# Fitting a minibinder to the surface of ParE

How does a small protein cover oily side chains, satisfy exposed backbone and accommodate arginines, all on one surface? That is the problem this site poses on ParE, a plasmid stabilization system protein from the Telluria group.

The target sequence is: MRLLISRRAACDLDEIAGYIARHNLQRAASFVVELRQQCQALTRMPLAFRARSDVFPGLRICSYQRYLILYRAEGGAVHVLRIAHSARDLRALLQ

The 84-residue starting binder is: QQIVIRAEDFERRLGELREEFSESVREKLRAIFREAVEKARKLGLPDFELRLGKDEGNLYVGIEFSSPDDPDNSISVPRRISLR

Predicted starting complex, target first:
Amino acid sequence: MRLLISRRAACDLDEIAGYIARHNLQRAASFVVELRQQCQALTRMPLAFRARSDVFPGLRICSYQRYLILYRAEGGAVHVLRIAHSARDLRALLQ
Amino acid sequence: QQIVIRAEDFERRLGELREEFSESVREKLRAIFREAVEKARKLGLPDFELRLGKDEGNLYVGIEFSSPDDPDNSISVPRRISLR
Repeated sequence: MRLLISRRAACDLDEIAGYIARHNLQRAASFVVELRQQCQALTRMPLAFRARSDVFPGLRICSYQRYLILYRAEGGAVHVLRIAHSARDLRALLQ
Repeated sequence: QQIVIRAEDFERRLGELREEFSESVREKLRAIFREAVEKARKLGLPDFELRLGKDEGNLYVGIEFSSPDDPDNSISVPRRISLR
């Protein structure tokens, strides 16, 4: 399957990197790489992760430490919609 | 839509699935379960569930690790079993 990271999710990655960089610049860079690797893994195993269609039709959530990767698998592609801290309100993120 | 298997229910739930999955597939699920037990210890996230999703050629197993003491911290680890 193809991986399609939305513009908003790419901005989310930049914001996460900026937040971590306040205390650890090297960790900010490595963590973004880890999150991108998790996004790539979704294309091989798109049905492995928690379904939350109650929040948004076709939504699935992959947890990585304190962050969630919000995605849909459709049309031969994985669409990464958002990447956010696990404490965030999922419904607000997907307005 | 997803089959969810809590760690404490694993063998009972696996027995319920013998009509749905071959012995070979169930043995691979046992191997994944044993791996999950060790990984929970290694991650310091003592609880886990297995989530099963299926397409025509694969059984996907999402292992979601968590802790009651740190609800914001969880890790999802995917595994795949070929059905062919």

The binder's fourth strand pairs with the target backbone around S63, while its second and third strands face the target loop from M45 to A51. Each step makes one or two substitutions in the template, meaning the best design so far. Target residues are always identified as such, and all others belong to the binder. Every structure and binding effect here is computed, not measured.

## The pairing strand

What happens to binding in the variant with S76W and R80T? It is predicted to drop sharply. On strand 4, S76 hydrogen bonds to the backbone of target S63 and rests against target F49, while R80 reaches target M45 and the backbone of target R44. The variant has no reliable bound arrangement. Tryptophan may crowd the pairing, but the two substitutions cannot be judged separately.

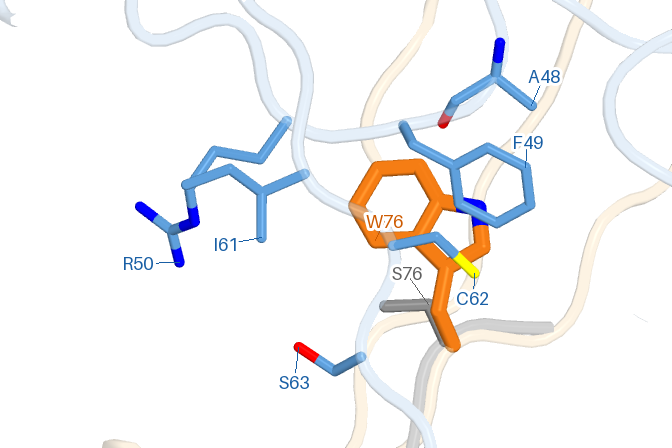
S76W is overlaid on the earlier pose near target F49 and S63, with the old side chain gray, the new one orange and target residues blue. In every panel, a dashed line is a polar contact in that particular model; a bond that most other predictions lack is treated as absent in the text.

Is P78I deleterious to binding of ParE? Yes, severely so in the prediction. P78, farther along strand 4, nestles against target M45 and F49. Isoleucine is also nonpolar, yet the binder can no longer be placed with confidence, suggesting that shape matters here as well as oiliness.

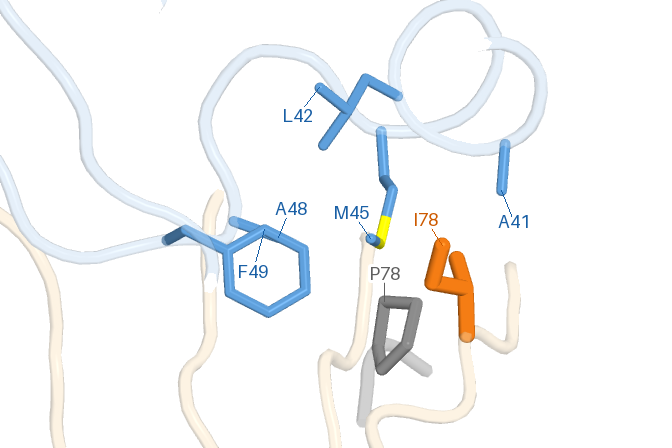
P78I is shown with target M45, A48 and F49.

Does S76Y undermine what the template already does well? No, it is expected to keep pace, and is not adopted. Tyrosine still meets target F49 but hydrogen bonds to the backbone of target R50 instead of target S63. Meanwhile, S74 loses its bonds to target S63 and Q65, and G62 its bond to target A48. New contacts seem to just offset the lost pairing.

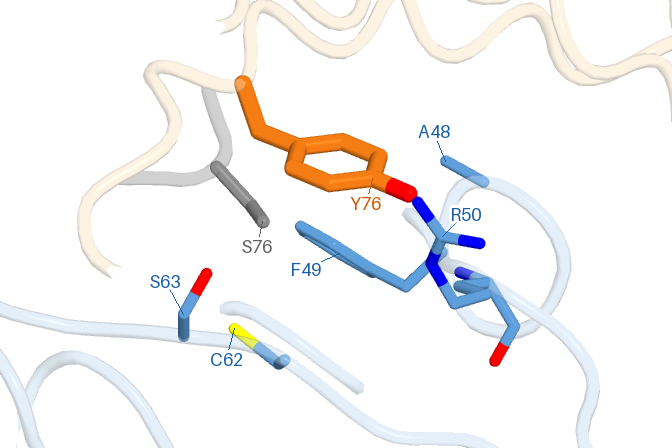
S76Y is shown with target F49, R50 and S63.

## Across the sheet

Suppose someone swaps in K54E. Would that be an upgrade for binding? No, it is a predicted downgrade. K54, on strand 2, only grazes target L47, and reversing its charge leaves the binding geometry uncertain. So faint a contact does not explain the loss.

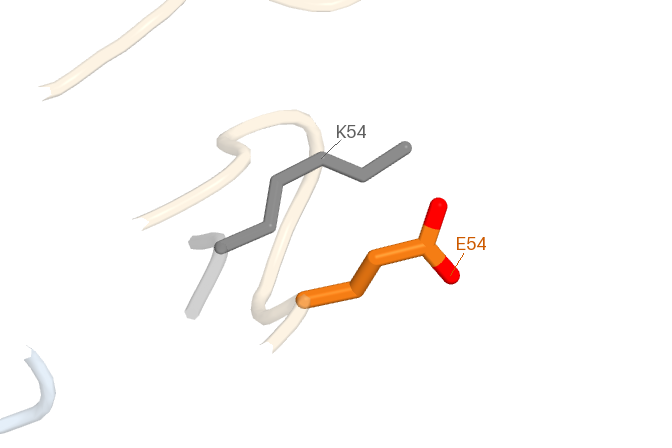
K54E is shown with no target residue close enough to draw.

Would trading the template for the P78V variant improve our hit? No, the computed result is a major setback. Valine is smaller than isoleucine, but it too yields no dependable fit where proline meets target M45 and F49. Proline's ring, which also restrains the backbone, may be what this spot needs.

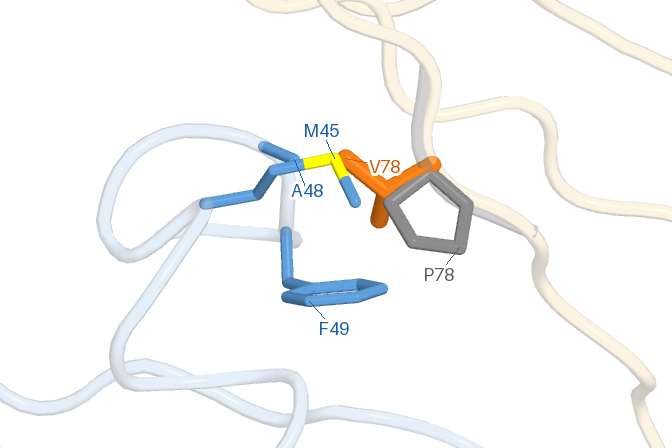
P78V is overlaid on the earlier pose beside target M45, A48 and F49.

What happens to binding in the E64K variant? It is expected to fall steeply. E64, on strand 3, forms a salt bridge with target R50. Lysine puts a positive charge there instead, and repulsion is a plausible reason why no convincing complex emerges.

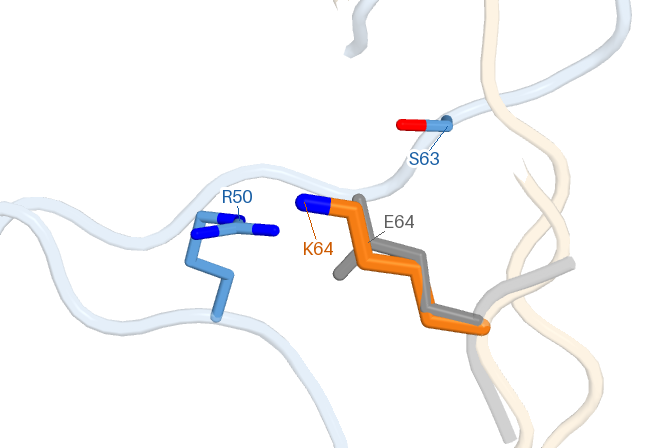
E64K is overlaid on the earlier pose beside target R50 and S63.

Is G53E deleterious to binding? No, it is predicted to be highly advantageous, and this variant becomes the template. Glycine on strand 2 merely brushes target L47, whereas glutamate lies against it and forms a salt bridge with target R60. Elsewhere, E49 gains a bridge to target R50. Giving the target's arginine at position 60 an acidic partner probably drives much of the gain.

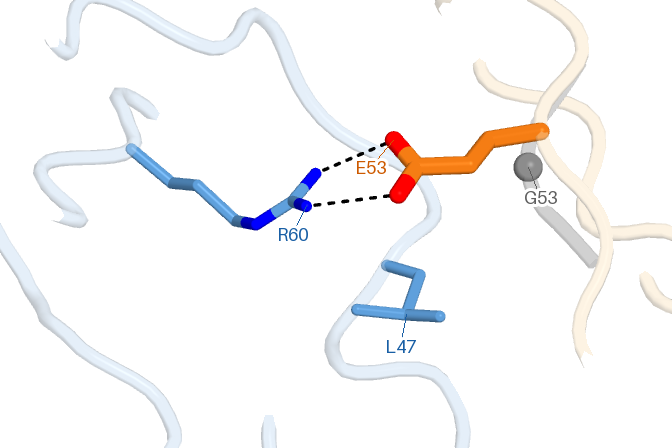
G53E is shown with target L47 and R60.

## The rim and beyond

Do K39L and D47N together undermine the template? No, they build on its predicted binding, and both are carried forward. Neither position 39 in helix 2 nor position 47 in strand 2 holds a lasting target contact, before or after, and G62 loses its backbone bond to target A48. The contacts do not explain the gain, and neither substitution can take sole credit.

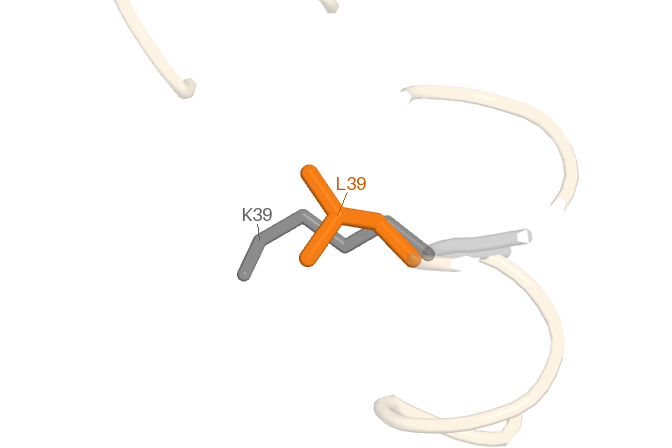
K39L is shown with no target residue within drawing range.

Suppose R80E goes in. Would that be an upgrade? No, it is modelled as a downgrade. Both side chains lean on target M45. The G62 backbone bond returns, but E49 loses its salt bridge to target R50. Extra negative charge, it seems, is not helpful everywhere, and this glutamate finds no charged partner.

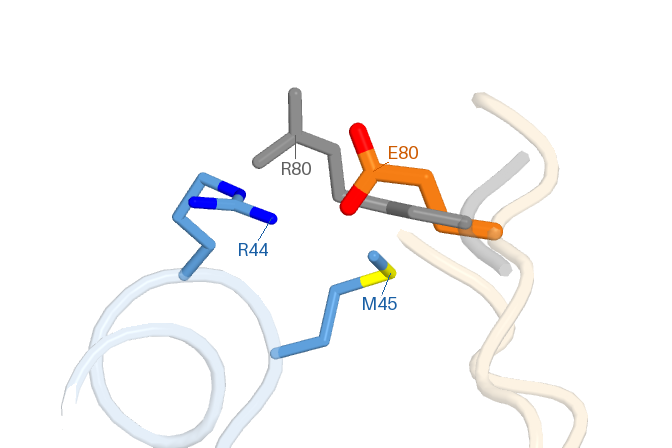
R80E is shown with target R44 and M45.

Would switching to the D55E variant improve our hit? No, the prediction is a setback. This strand 2 residue keeps its charge and its contact with target L47, but E53 slips off that leucine and E64 loses its bridge to target R50. One extra methylene may be enough to unsettle the neighbouring fit.

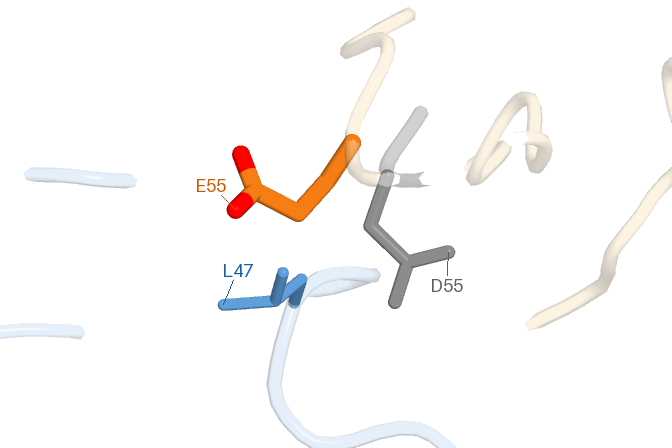
D55E is shown beside target L47.

## Around target F49, R50 and R60

What happens to binding when S76Y is made in the current template? This time it is predicted to plunge. Serine's contacts with target F49 and S63 give way to a complex that cannot be reliably modelled. Perhaps this template cannot accommodate the rearrangement tyrosine caused earlier. A neutral result in one background need not transfer to another.

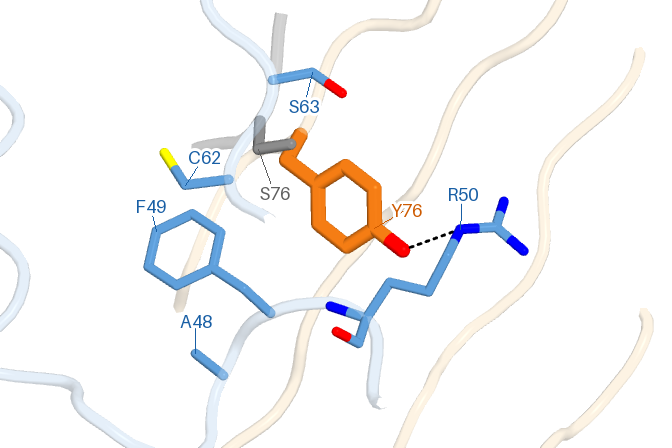
S76Y is shown among target F49, R50, C62 and S63.

Is E64Q deleterious to binding? Yes, strongly, according to the prediction. Glutamine has nearly glutamate's shape but no charge, and it exchanges the salt bridge with target R50 for a hydrogen bond to target S63. Together with E64K, this suggests that negative charge matters here.

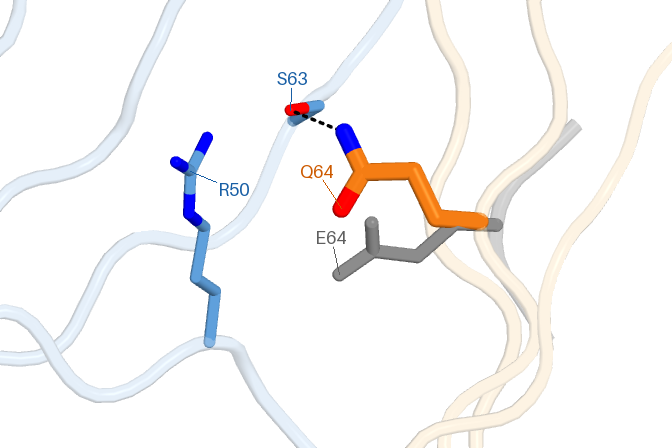
E64Q is shown with target R50 and S63.

Does E53R undermine what the template does well? Yes, predicted binding suffers badly. Glutamate touches target L47 and pairs with target R60, whereas arginine leaves the binder without a credible placement. A long side chain is apparently not enough, and facing one arginine with another is probably costly.

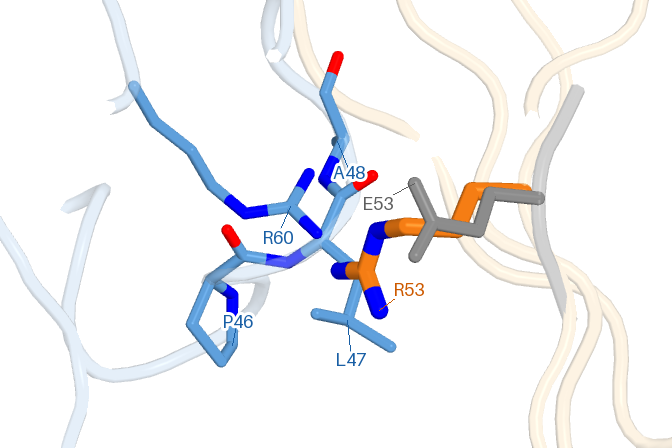
E53R is overlaid on the earlier pose near target L47 and R60.

Suppose someone swaps in R51Y. Would that be an upgrade? Yes, a predicted upgrade, and it joins the template. R51, on strand 2, presses against target R50 despite their like charges. Tyrosine keeps that contact without the repulsion, which likely explains the benefit, and I75 gains contact with target Y64. The gain comes even though E53 leaves target L47 and both E49 and E64 lose their bridges to target R50, with E64 now hydrogen bonding to target S63.

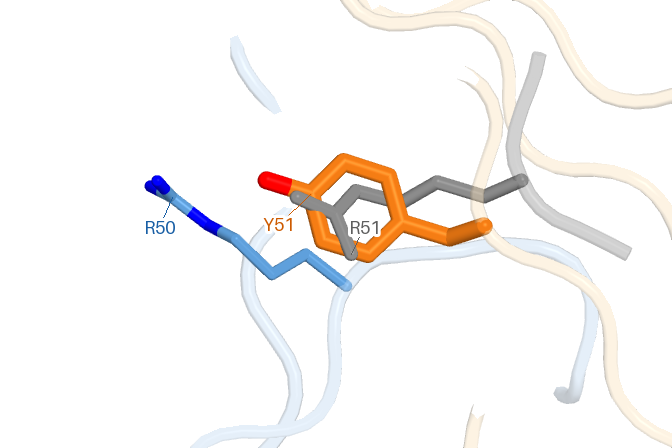
R51Y is shown beside target R50.

## Along the third and fourth strands

Would replacing the template with the I75V variant improve our hit? No, it is computed to be a lateral change, so isoleucine stays. I75 lies against target Y64 and Q65, while the shorter valine only skims target S63 and Q65. A hydrogen bond gained between S74 and target S63 may compensate.

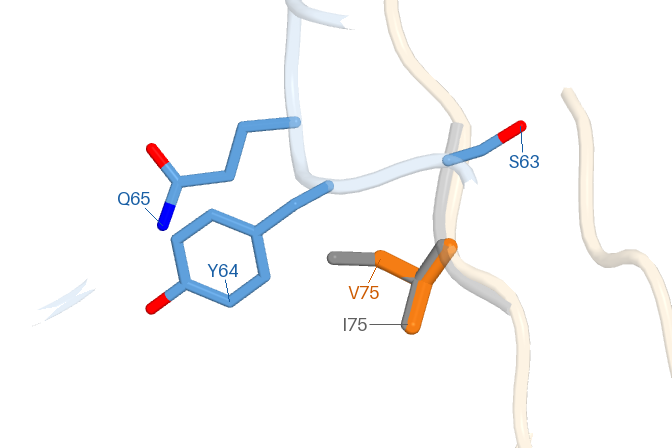
I75V is shown with target S63, Y64 and Q65.

What happens to binding in the V61I variant? It is expected to stay put, and the template is unchanged. Either residue on strand 3 makes only glancing contact with target A48, so the added carbon seems to have little to work with.

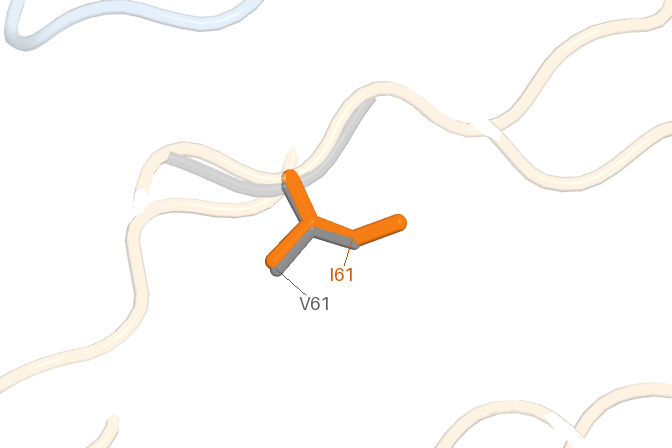
V61I is shown with no target residue near enough to include.

Is combining Y51D with G62W deleterious? Yes, the predicted loss is large, and no trustworthy bound structure remains. Aspartate could complement the charge of target R50, but it removes the ring that rests there. Tryptophan adds great bulk where glycine sits close to target A48. Either or both could be responsible.

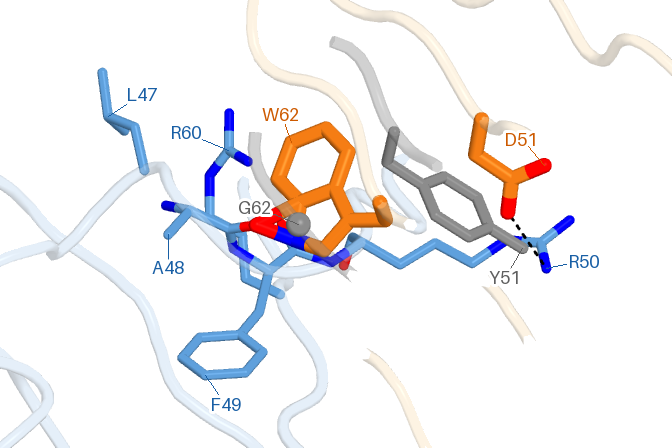
G62W and Y51D are shown with target A48, F49 and R50.

## Facing the target loop from M45 to A51

Does Q2E undermine the template? Yes, it weakens predicted binding. Q2, in a loop at the binder's N-terminus, hydrogen bonds to the backbone of target F49 and A51 and lies against target R50 and A51. Glutamate retains only a light touch on target A51. Unlike glutamine's amide, its carboxylate cannot donate a hydrogen bond, which may explain the loss.

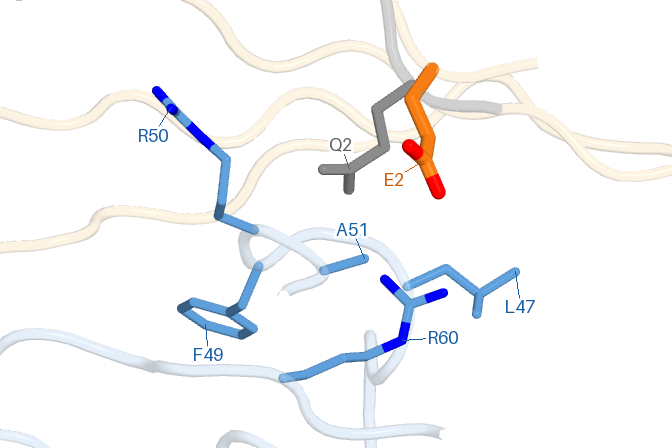
Q2E is shown with target F49, R50 and A51.

Suppose P78S is swapped in. Would that be an upgrade? No, it is a steep predicted downgrade. Serine still touches target M45 and F49, while contacts shuffle elsewhere: E64 regains its bridge to target R50, for instance, and D55 leaves target L47. These shifts do not readily explain the size of the drop. As with isoleucine and valine, losing proline's rigid ring is a plausible cause.

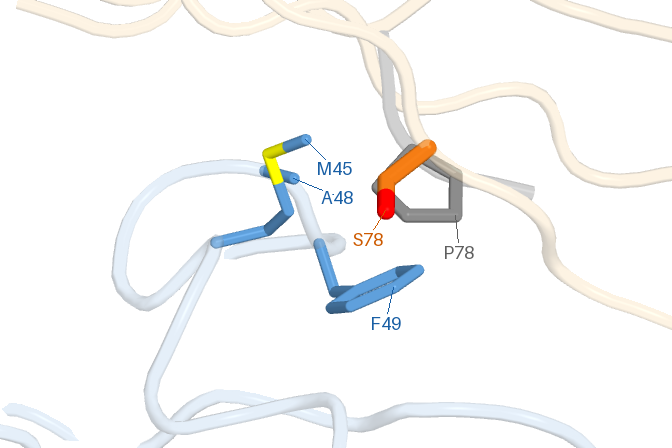
P78S is shown with target M45, A48 and F49.

## What ParE wants from a binder

The best design carries K39L, D47N, R51Y and G53E. It is predicted to bind far better than the starting binder, with a confidently modelled interface.

Its sequence is: QQIVIRAEDFERRLGELREEFSESVREKLRAIFREAVELARKLGLPNFELYLEKDEGNLYVGIEFSSPDDPDNSISVPRRISLR

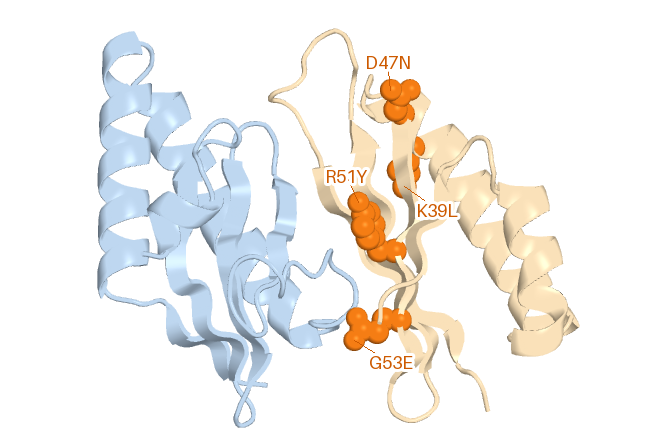
The whole final complex shows the target in pale blue and the binder in pale orange, with side chains that differ from the start as orange spheres.

The predictions favor a binder that pairs its backbone with target S63 and Q65 through S76 and S74, keeping position 76 small. They favor proline at 78 against target M45 and F49, and glutamine at 2 for bonding to the target loop's backbone. Y60 covers target M45, L47 and A48, D70 pairs with target R66, and D72 meets target H85 and S86, although no step tests those three binder positions.

Charge appears to work best when precisely placed: glutamate at 53 opposite target R60, glutamate at 64 near target R50 and S63, and a neutral tyrosine at 51 against target R50. Aspartate is preferred to glutamate at 55, and K39L and D47N help as a pair for reasons the contacts leave open.

Conservative nonpolar swaps at 61 and 75 make little computed difference. The predictions argue against bulky rings at 76, replacing P78, positive charge at 51, 53 or 64, and adding glutamate at 2, 54 or 80.